User: The target is histone-lysine N-methyltransferase PRDM7-like isoform X1 from Gadus chalcogrammus: MFSELTTKNRKYLRMTTTSSVMSVGLSSSKSARSTVLSSSWLIDRPVAVGEKDRAKKTLPAGFEIRDSGIPGAGLGVFYCGDGGLPIGTHFGPYEGHRTDEEGTLESGYSWEIYKSRHNDYIDAKRETLSNWMRYVNCARNEEEQNLIAFQHKGGILYRSCGLVTSGAELLVWYGDEYARHLGIGFDRLWNNKSSTKVCLSVRVWFLCGTS

The starting design is a 69-residue minibinder: MLHRPVSPRRLRRILERYYRRNPEEFRRFRENGSLEDILEFAEYMFTRYGFYVPPEMFVEVFRDFLESL

Structure prediction before any mutation:
Amino acid sequence: MFSELTTKNRKYLRMTTTSSVMSVGLSSSKSARSTVLSSSWLIDRPVAVGEKDRAKKTLPAGFEIRDSGIPGAGLGVFYCGDGGLPIGTHFGPYEGHRTDEEGTLESGYSWEIYKSRHNDYIDAKRETLSNWMRYVNCARNEEEQNLIAFQHKGGILYRSCGLVTSGAELLVWYGDEYARHLGIGFDRLWNNKSSTKVCLSVRVWFLCGTS
Amino acid sequence: MLHRPVSPRRLRRILERYYRRNPEEFRRFRENGSLEDILEFAEYMFTRYGFYVPPEMFVEVFRDFLESL
């Protein structure tokens, strides 16, 4: 069990961490100056803040919003373009109202933004202040995840990290850097005998945490 | 429902607010707080409030919260 989960989780985590580092490295390399950066991003359709149905209207070409395949999740975002979505494709930033914790405590549309003093939140509860990324559901496990969320310049971006074929639902989860800054670590929690699901979820940090 | 990760500190705040509104629901955990019951409650909270945390973090924060009551 440890071996199998560790390999899959380490591969995803390494790919996620590597993609974040490679993205920075690609942006600093001479070849990255040419065309790779422009092909690595899908840009929102421009829509004025406050416009009715803004979040849905910002959806880039090649995607659609419809009922999620996750029971009870409501709407989801699906890729419907020709061919596969290139791995490393970036989206964002996640748009919404910037506010403090009290204003978002019960919102399912908020991302926490870590800062040196205290954290801010970007809350996409109000559709007229949001972009389409509010409709992207979170992955429930490593296997279905195909996007990774990470913090960049005070905002949240998504990046594709798994195969996205036409018809696939976009499913996002956060990366190690984001988790570490928010104290969503595994080192304190991995020493216990937990359910198999819990053990599988947290074993990546234990096996990678020879640190 | 959209599930976003939350920090342990934010999870504690969510639990505090939920308890304030639903104190009676917590009596079963003081009398019979099995791991399975806590994880079932976590799933309810994730669906109800649209957030997610690793289940072990939920259990740790939740048990610390219960002890503080």

How does it sit?

Model: The structures and effects described here are computed predictions, with no binding measurements behind them. The binder's N-terminal loop runs along target Y109, S110 and W111. Arginines on its first helix pair with target E101, E102, E106 and E112, while binder Y52 and M57 rest against target W173 and I184, respectively. This design is our initial reference.

User: What do the binder mutations R10→V and Y52→N do?

Model: R10 hydrogen-bonds to target T104 and S110, and Y52 contacts W173. Predicted affinity is essentially unchanged, so the reference stays. V10 touches target Y121, and N52 only grazes W173. The binder shifts and its R4 reaches the backbone of target T104, which may compensate.

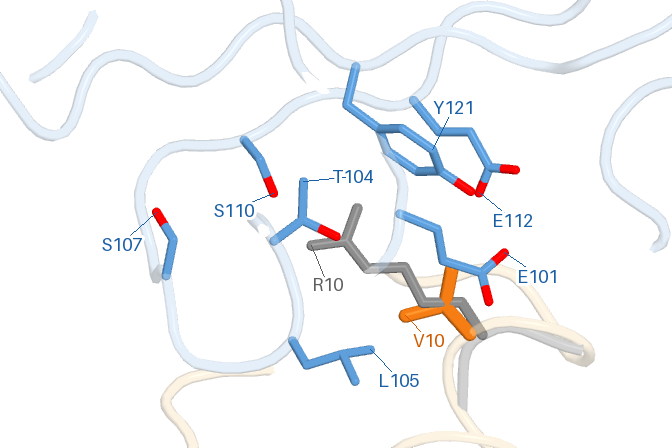
R10→V near target T104, S110 and Y121, with the old side chain gray, the new one orange and target residues blue. These views use one predicted model apiece and draw its polar contacts as dashes; the text counts only contacts that most of the models share.

User: What about L2→Y, R4→L and E56→K?

Model: L2 lies against target Y109, R4 against S110 and W111, and E56 against L189 and V198. This step is predicted to improve binding and becomes the reference. In a shifted pose, L4 nestles among target Y94, Y109 and W111, and the binder loop gains backbone hydrogen bonds to target G108 and C138. Y2 and K56 make little contact. Leucine plausibly suits this aromatic pocket, though its effect is not isolated.

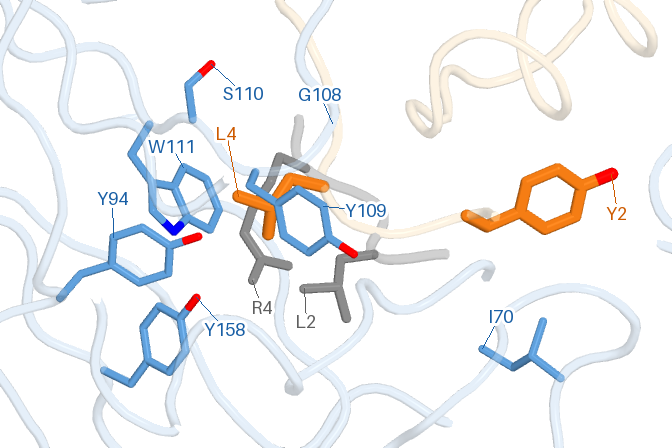
R4→L and L2→Y with target I70, Y94, Y109 and W111.

User: And H3→N, P5→F and K56→S?

Model: H3 hydrogen-bonds to target Y109, N137 and C138, P5 sits against W111, W173 and Y174, and K56 has no lasting partner. Predicted affinity decreases sharply, and the binder cannot be placed reliably. Disrupting the loop's fit is a likely cause.

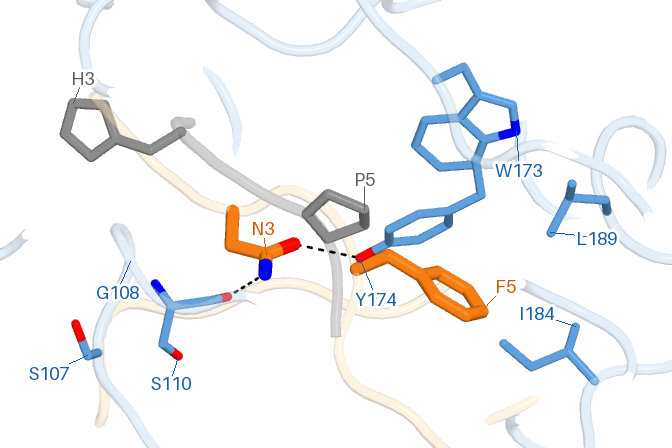
H3→N and P5→F with target G108, W173 and Y174.

User: How do L4→R and Y49→L fare?

Model: L4 occupies the aromatic pocket, and Y49 leans on target E106. The variant is a far poorer predicted binder. R4 hydrogen-bonds to target Y94, R134 and V136, but binder H3 loses its backbone bond to C138, and L49 hardly reaches E106. The added polar bonds apparently cannot replace the earlier fit.

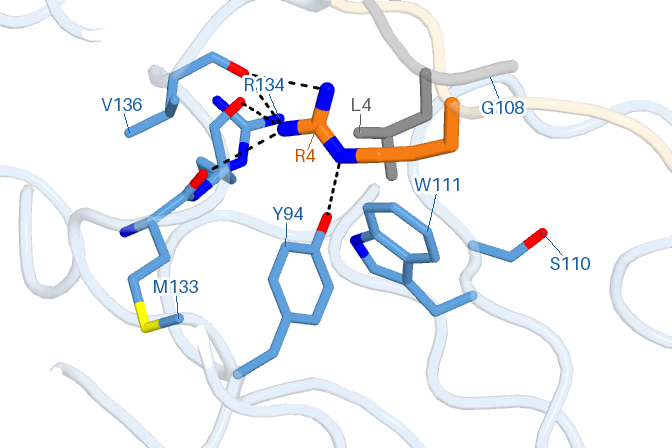
L4→R with target Y94, W111, R134 and V136.

User: What happens with H3→I and E40→N?

Model: H3 engages target Y109, N137 and C138, whereas E40 makes no persistent contact. The pair is predicted to destabilize the complex severely, leaving its arrangement uncertain. Losing histidine's side-chain hydrogen bonds seems the likelier cause.

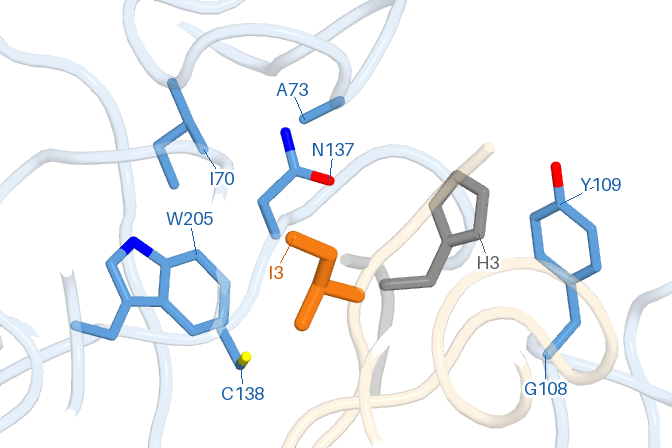
H3→I with target Y109, N137 and C138.

User: What of E43→F and Y49→F?

Model: Both are on the binder's third helix, E43 touching target V202 and Y49 touching E106. Predicted affinity increases, and both mutations enter the reference. F43 lies against target R203 and L207, while F49 keeps the old contacts. Binder L39 and F46 now meet target V204 and L207, suggesting that a nonpolar helix face suits this patch.

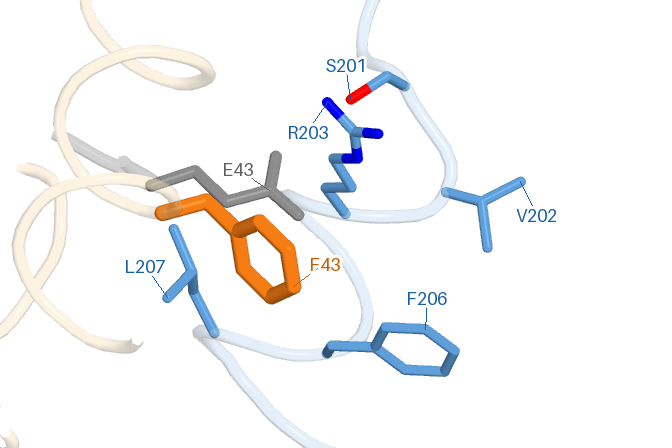
E43→F with target V202, R203 and L207.

User: And F43→L with F49→Y?

Model: F43 covers target R203 and L207, and F49 contacts E106. Predicted binding holds about level, so the reference is kept. L43 still reaches L207, and Y49 sits as F49 does. This suggests that the preceding gain comes from a hydrophobic residue at position 43.

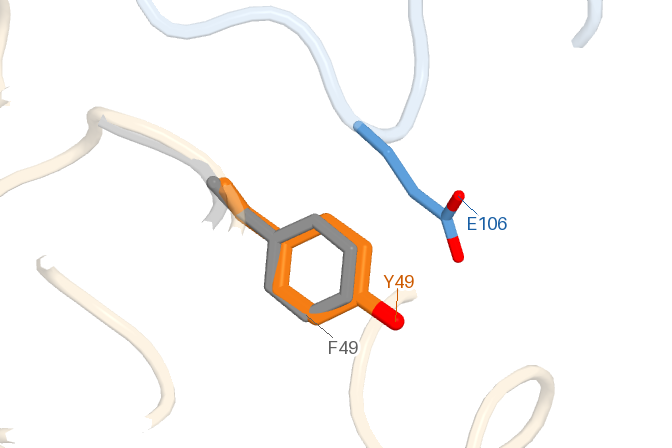
F49→Y beside target E106.

User: What do M1→V and S7→I do?

Model: M1 touches target G72, and S7 touches I184. This step is predicted to impair binding greatly. V1 only brushes the target, while I7 adds contacts with Y174 and L182. Binder Y2 and H3 lose some packing, so either mutation may unsettle the loop.

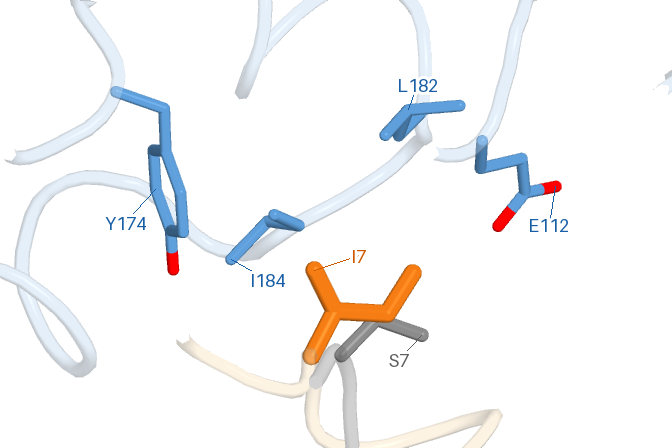
S7→I with target Y174, L182 and I184.

User: How about Y2→F and P5→D?

Model: Y2 contacts target I70, A73 and L207, and P5 contacts W111, C138, W173 and Y174. The result is a much poorer predicted binder with no dependable placement. Burying aspartate's charge among aromatic rings is probably costly, although the lost tyrosine hydroxyl could also matter.

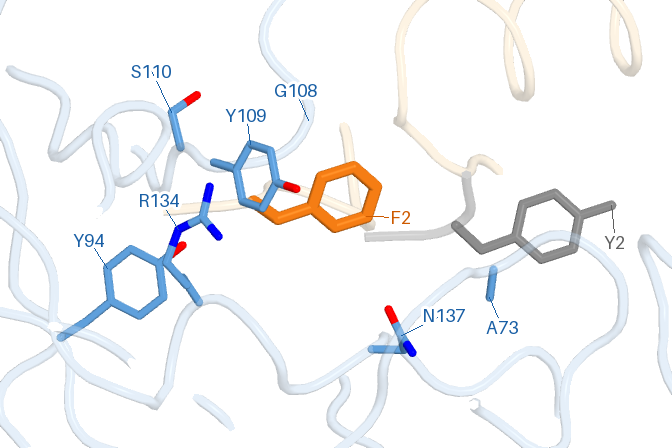
Y2→F, overlaid on the reference pose, with target A73, Y109 and N137.

User: What follows from S7→P and M57→W?

Model: S7 rests on target I184, and M57 on L189. Together the mutations are predicted to stabilize the complex, and they are carried forward. P7 keeps the I184 contact. W57 spans target W173, Y174, I184 and R188, hydrogen-bonding to the R188 backbone. The broad indole may fill this surface better, while proline may stiffen the loop.

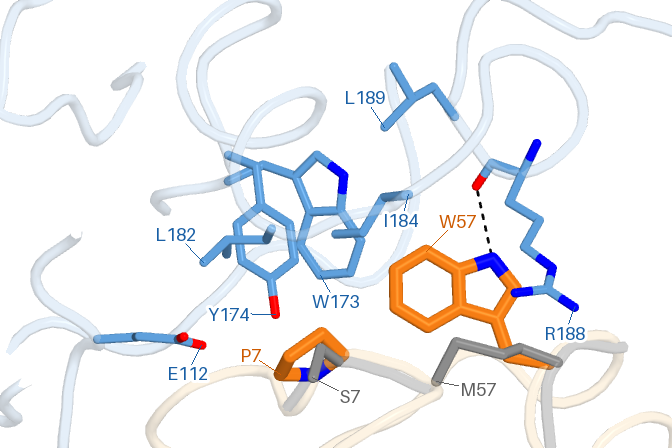
M57→W and S7→P with target W173, Y174, I184 and R188.

User: And L4→V, F51→W and E60→H?

Model: L4 reaches target Y94 in the pocket, F51 skims E106 through G108, and E60 forms a salt bridge with R188. Predicted affinity decreases. V4 falls short of Y94 and H60 loses the bridge, losses that W51's contact with G108 apparently does not offset.

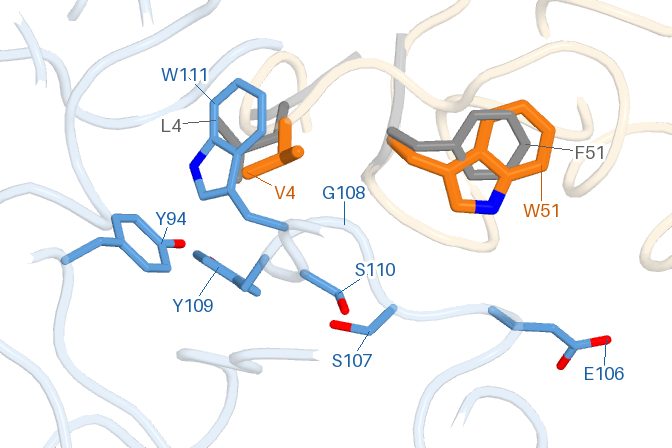
L4→V and F51→W with target Y94, G108 and W111.

User: What if E60→H comes with P7→T?

Model: E60 pairs with target R188, and P7 touches I184. There is no appreciable change in predicted affinity, and the reference stands. T7 contacts target L182 and I184, and its backbone bonds to Y174. The salt bridge is gone again, so it seems dispensable or replaceable.

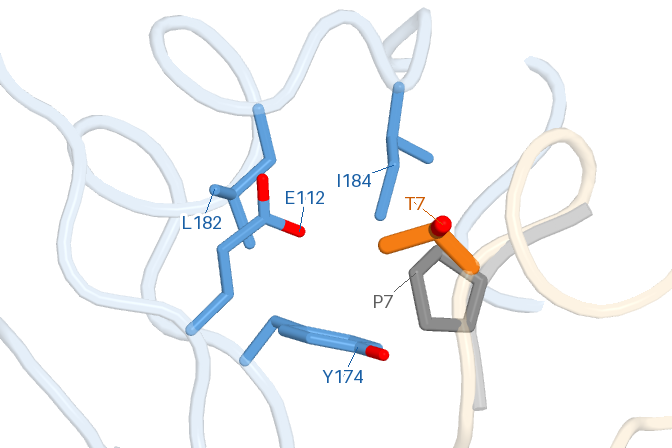
P7→T with target Y174, L182 and I184.

User: How do H3→F and L4→Y compare?

Model: H3 hydrogen-bonds to target Y109, and L4 fits between Y94 and W111. They are predicted to impair binding substantially. F3 keeps the backbone bond to target C138 but loses Y109, while Y4 bonds to Y94 and R134 and leaves W111. The larger rings may not fit the original sites.

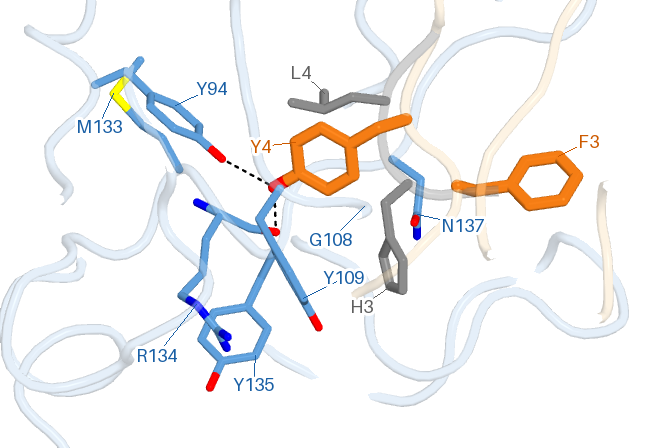
L4→Y and H3→F with target Y94, Y109 and R134.

User: What about A42→G, F51→R and K56→F?

Model: All three make only glancing contact: A42 with target L207, F51 around S107, and K56 with S194. Predicted affinity decreases steeply, and no trustworthy pose emerges. The contacts do not explain this. A glycine in a helix, or the loss of F51, might weaken the binder's own fold.

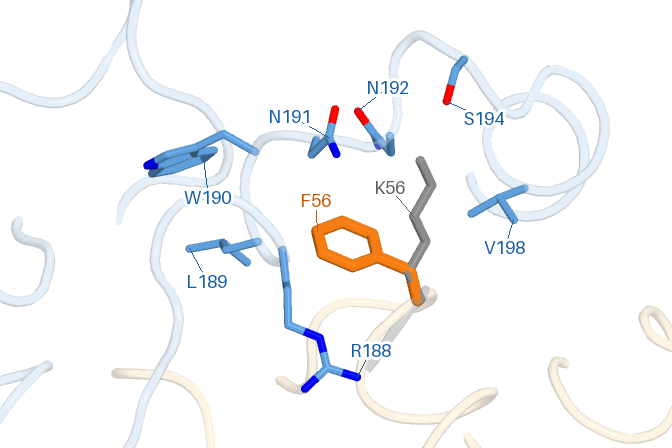
K56→F with target R188, L189 and S194.

User: And R13→Q, E36→L and F49→M?

Model: R13 forms a salt bridge with target E101, E36 grazes S201, and F49 lies on E106. This step is predicted to destabilize the complex strongly, with no well-defined binding mode. Losing the charge pair or the aromatic ring could contribute, but the effects cannot be separated.

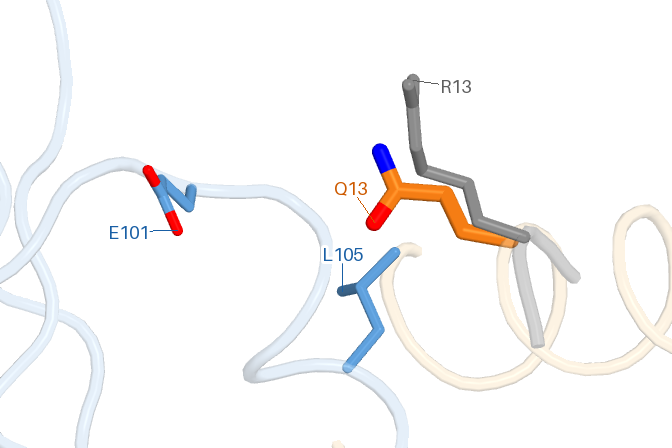
R13→Q with target E101 and L105.

User: What do P5→K, P8→F and F51→W do?

Model: P5 sits among target W111, W173 and Y174, P8 touches R188, and F51 lightly meets the stretch around S107. The variant is a far poorer predicted binder, and its position is unresolved. Lysine probably suits the aromatic site badly, though the other mutations may share responsibility.

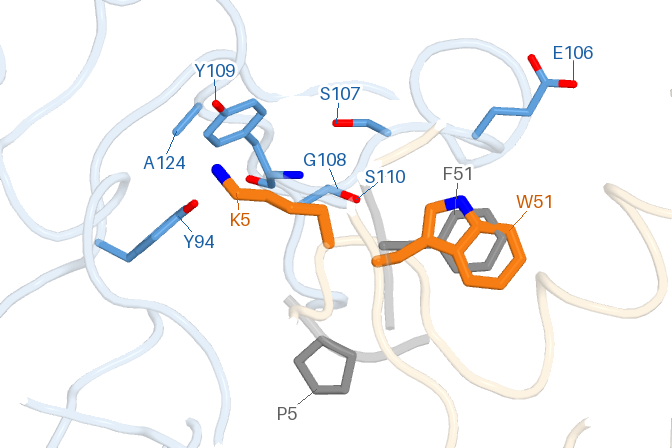
P5→K and F51→W, overlaid on the reference pose, with target Y94, G108 and Y109.

User: Which design is best overall?

Model: The one carrying L2→Y, R4→L, S7→P, E43→F, Y49→F, E56→K and M57→W. It is a far better predicted binder than the start, with a confidently modelled interface.

Its sequence is: MYHLPVPPRRLRRILERYYRRNPEEFRRFRENGSLEDILEFAFYMFTRFGFYVPPKWFVEVFRDFLESL

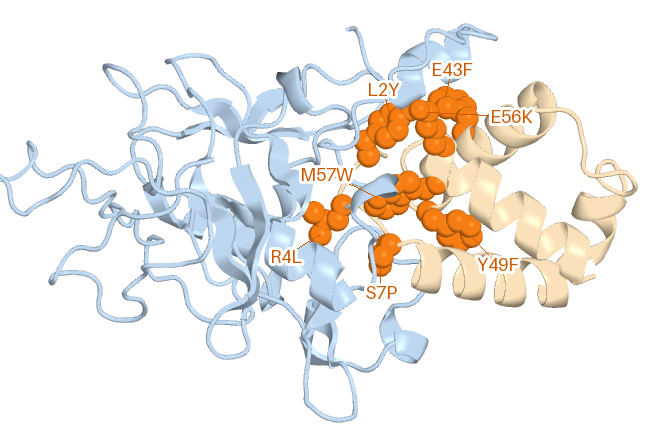
The final complex, with the target pale blue, the binder pale orange and side chains that differ from the start as orange spheres.

User: What does this target want from a binder?

Model: The predictions favor a closely fitted N-terminal loop, its backbone bonded to target G108 and C138. That loop has a hydrogen-bonding histidine at position 3, leucine at 4 in the aromatic pocket, and compact proline at 5 against target W111, W173 and Y174. They also favor phenylalanine or leucine at binder position 43 against target L207, and tryptophan at 57 alongside proline or threonine at 7. Either phenylalanine or tyrosine serves at 49, and binder R9, R13 and R17 complement the target's glutamates.

Since the mutations come in groups, the warnings are inferences. The predictions argue against charged or bulky aromatic residues at binder positions 4 and 5, replacing H3, isoleucine at 7, and changes that risk the binder's fold, even where target contact is slight.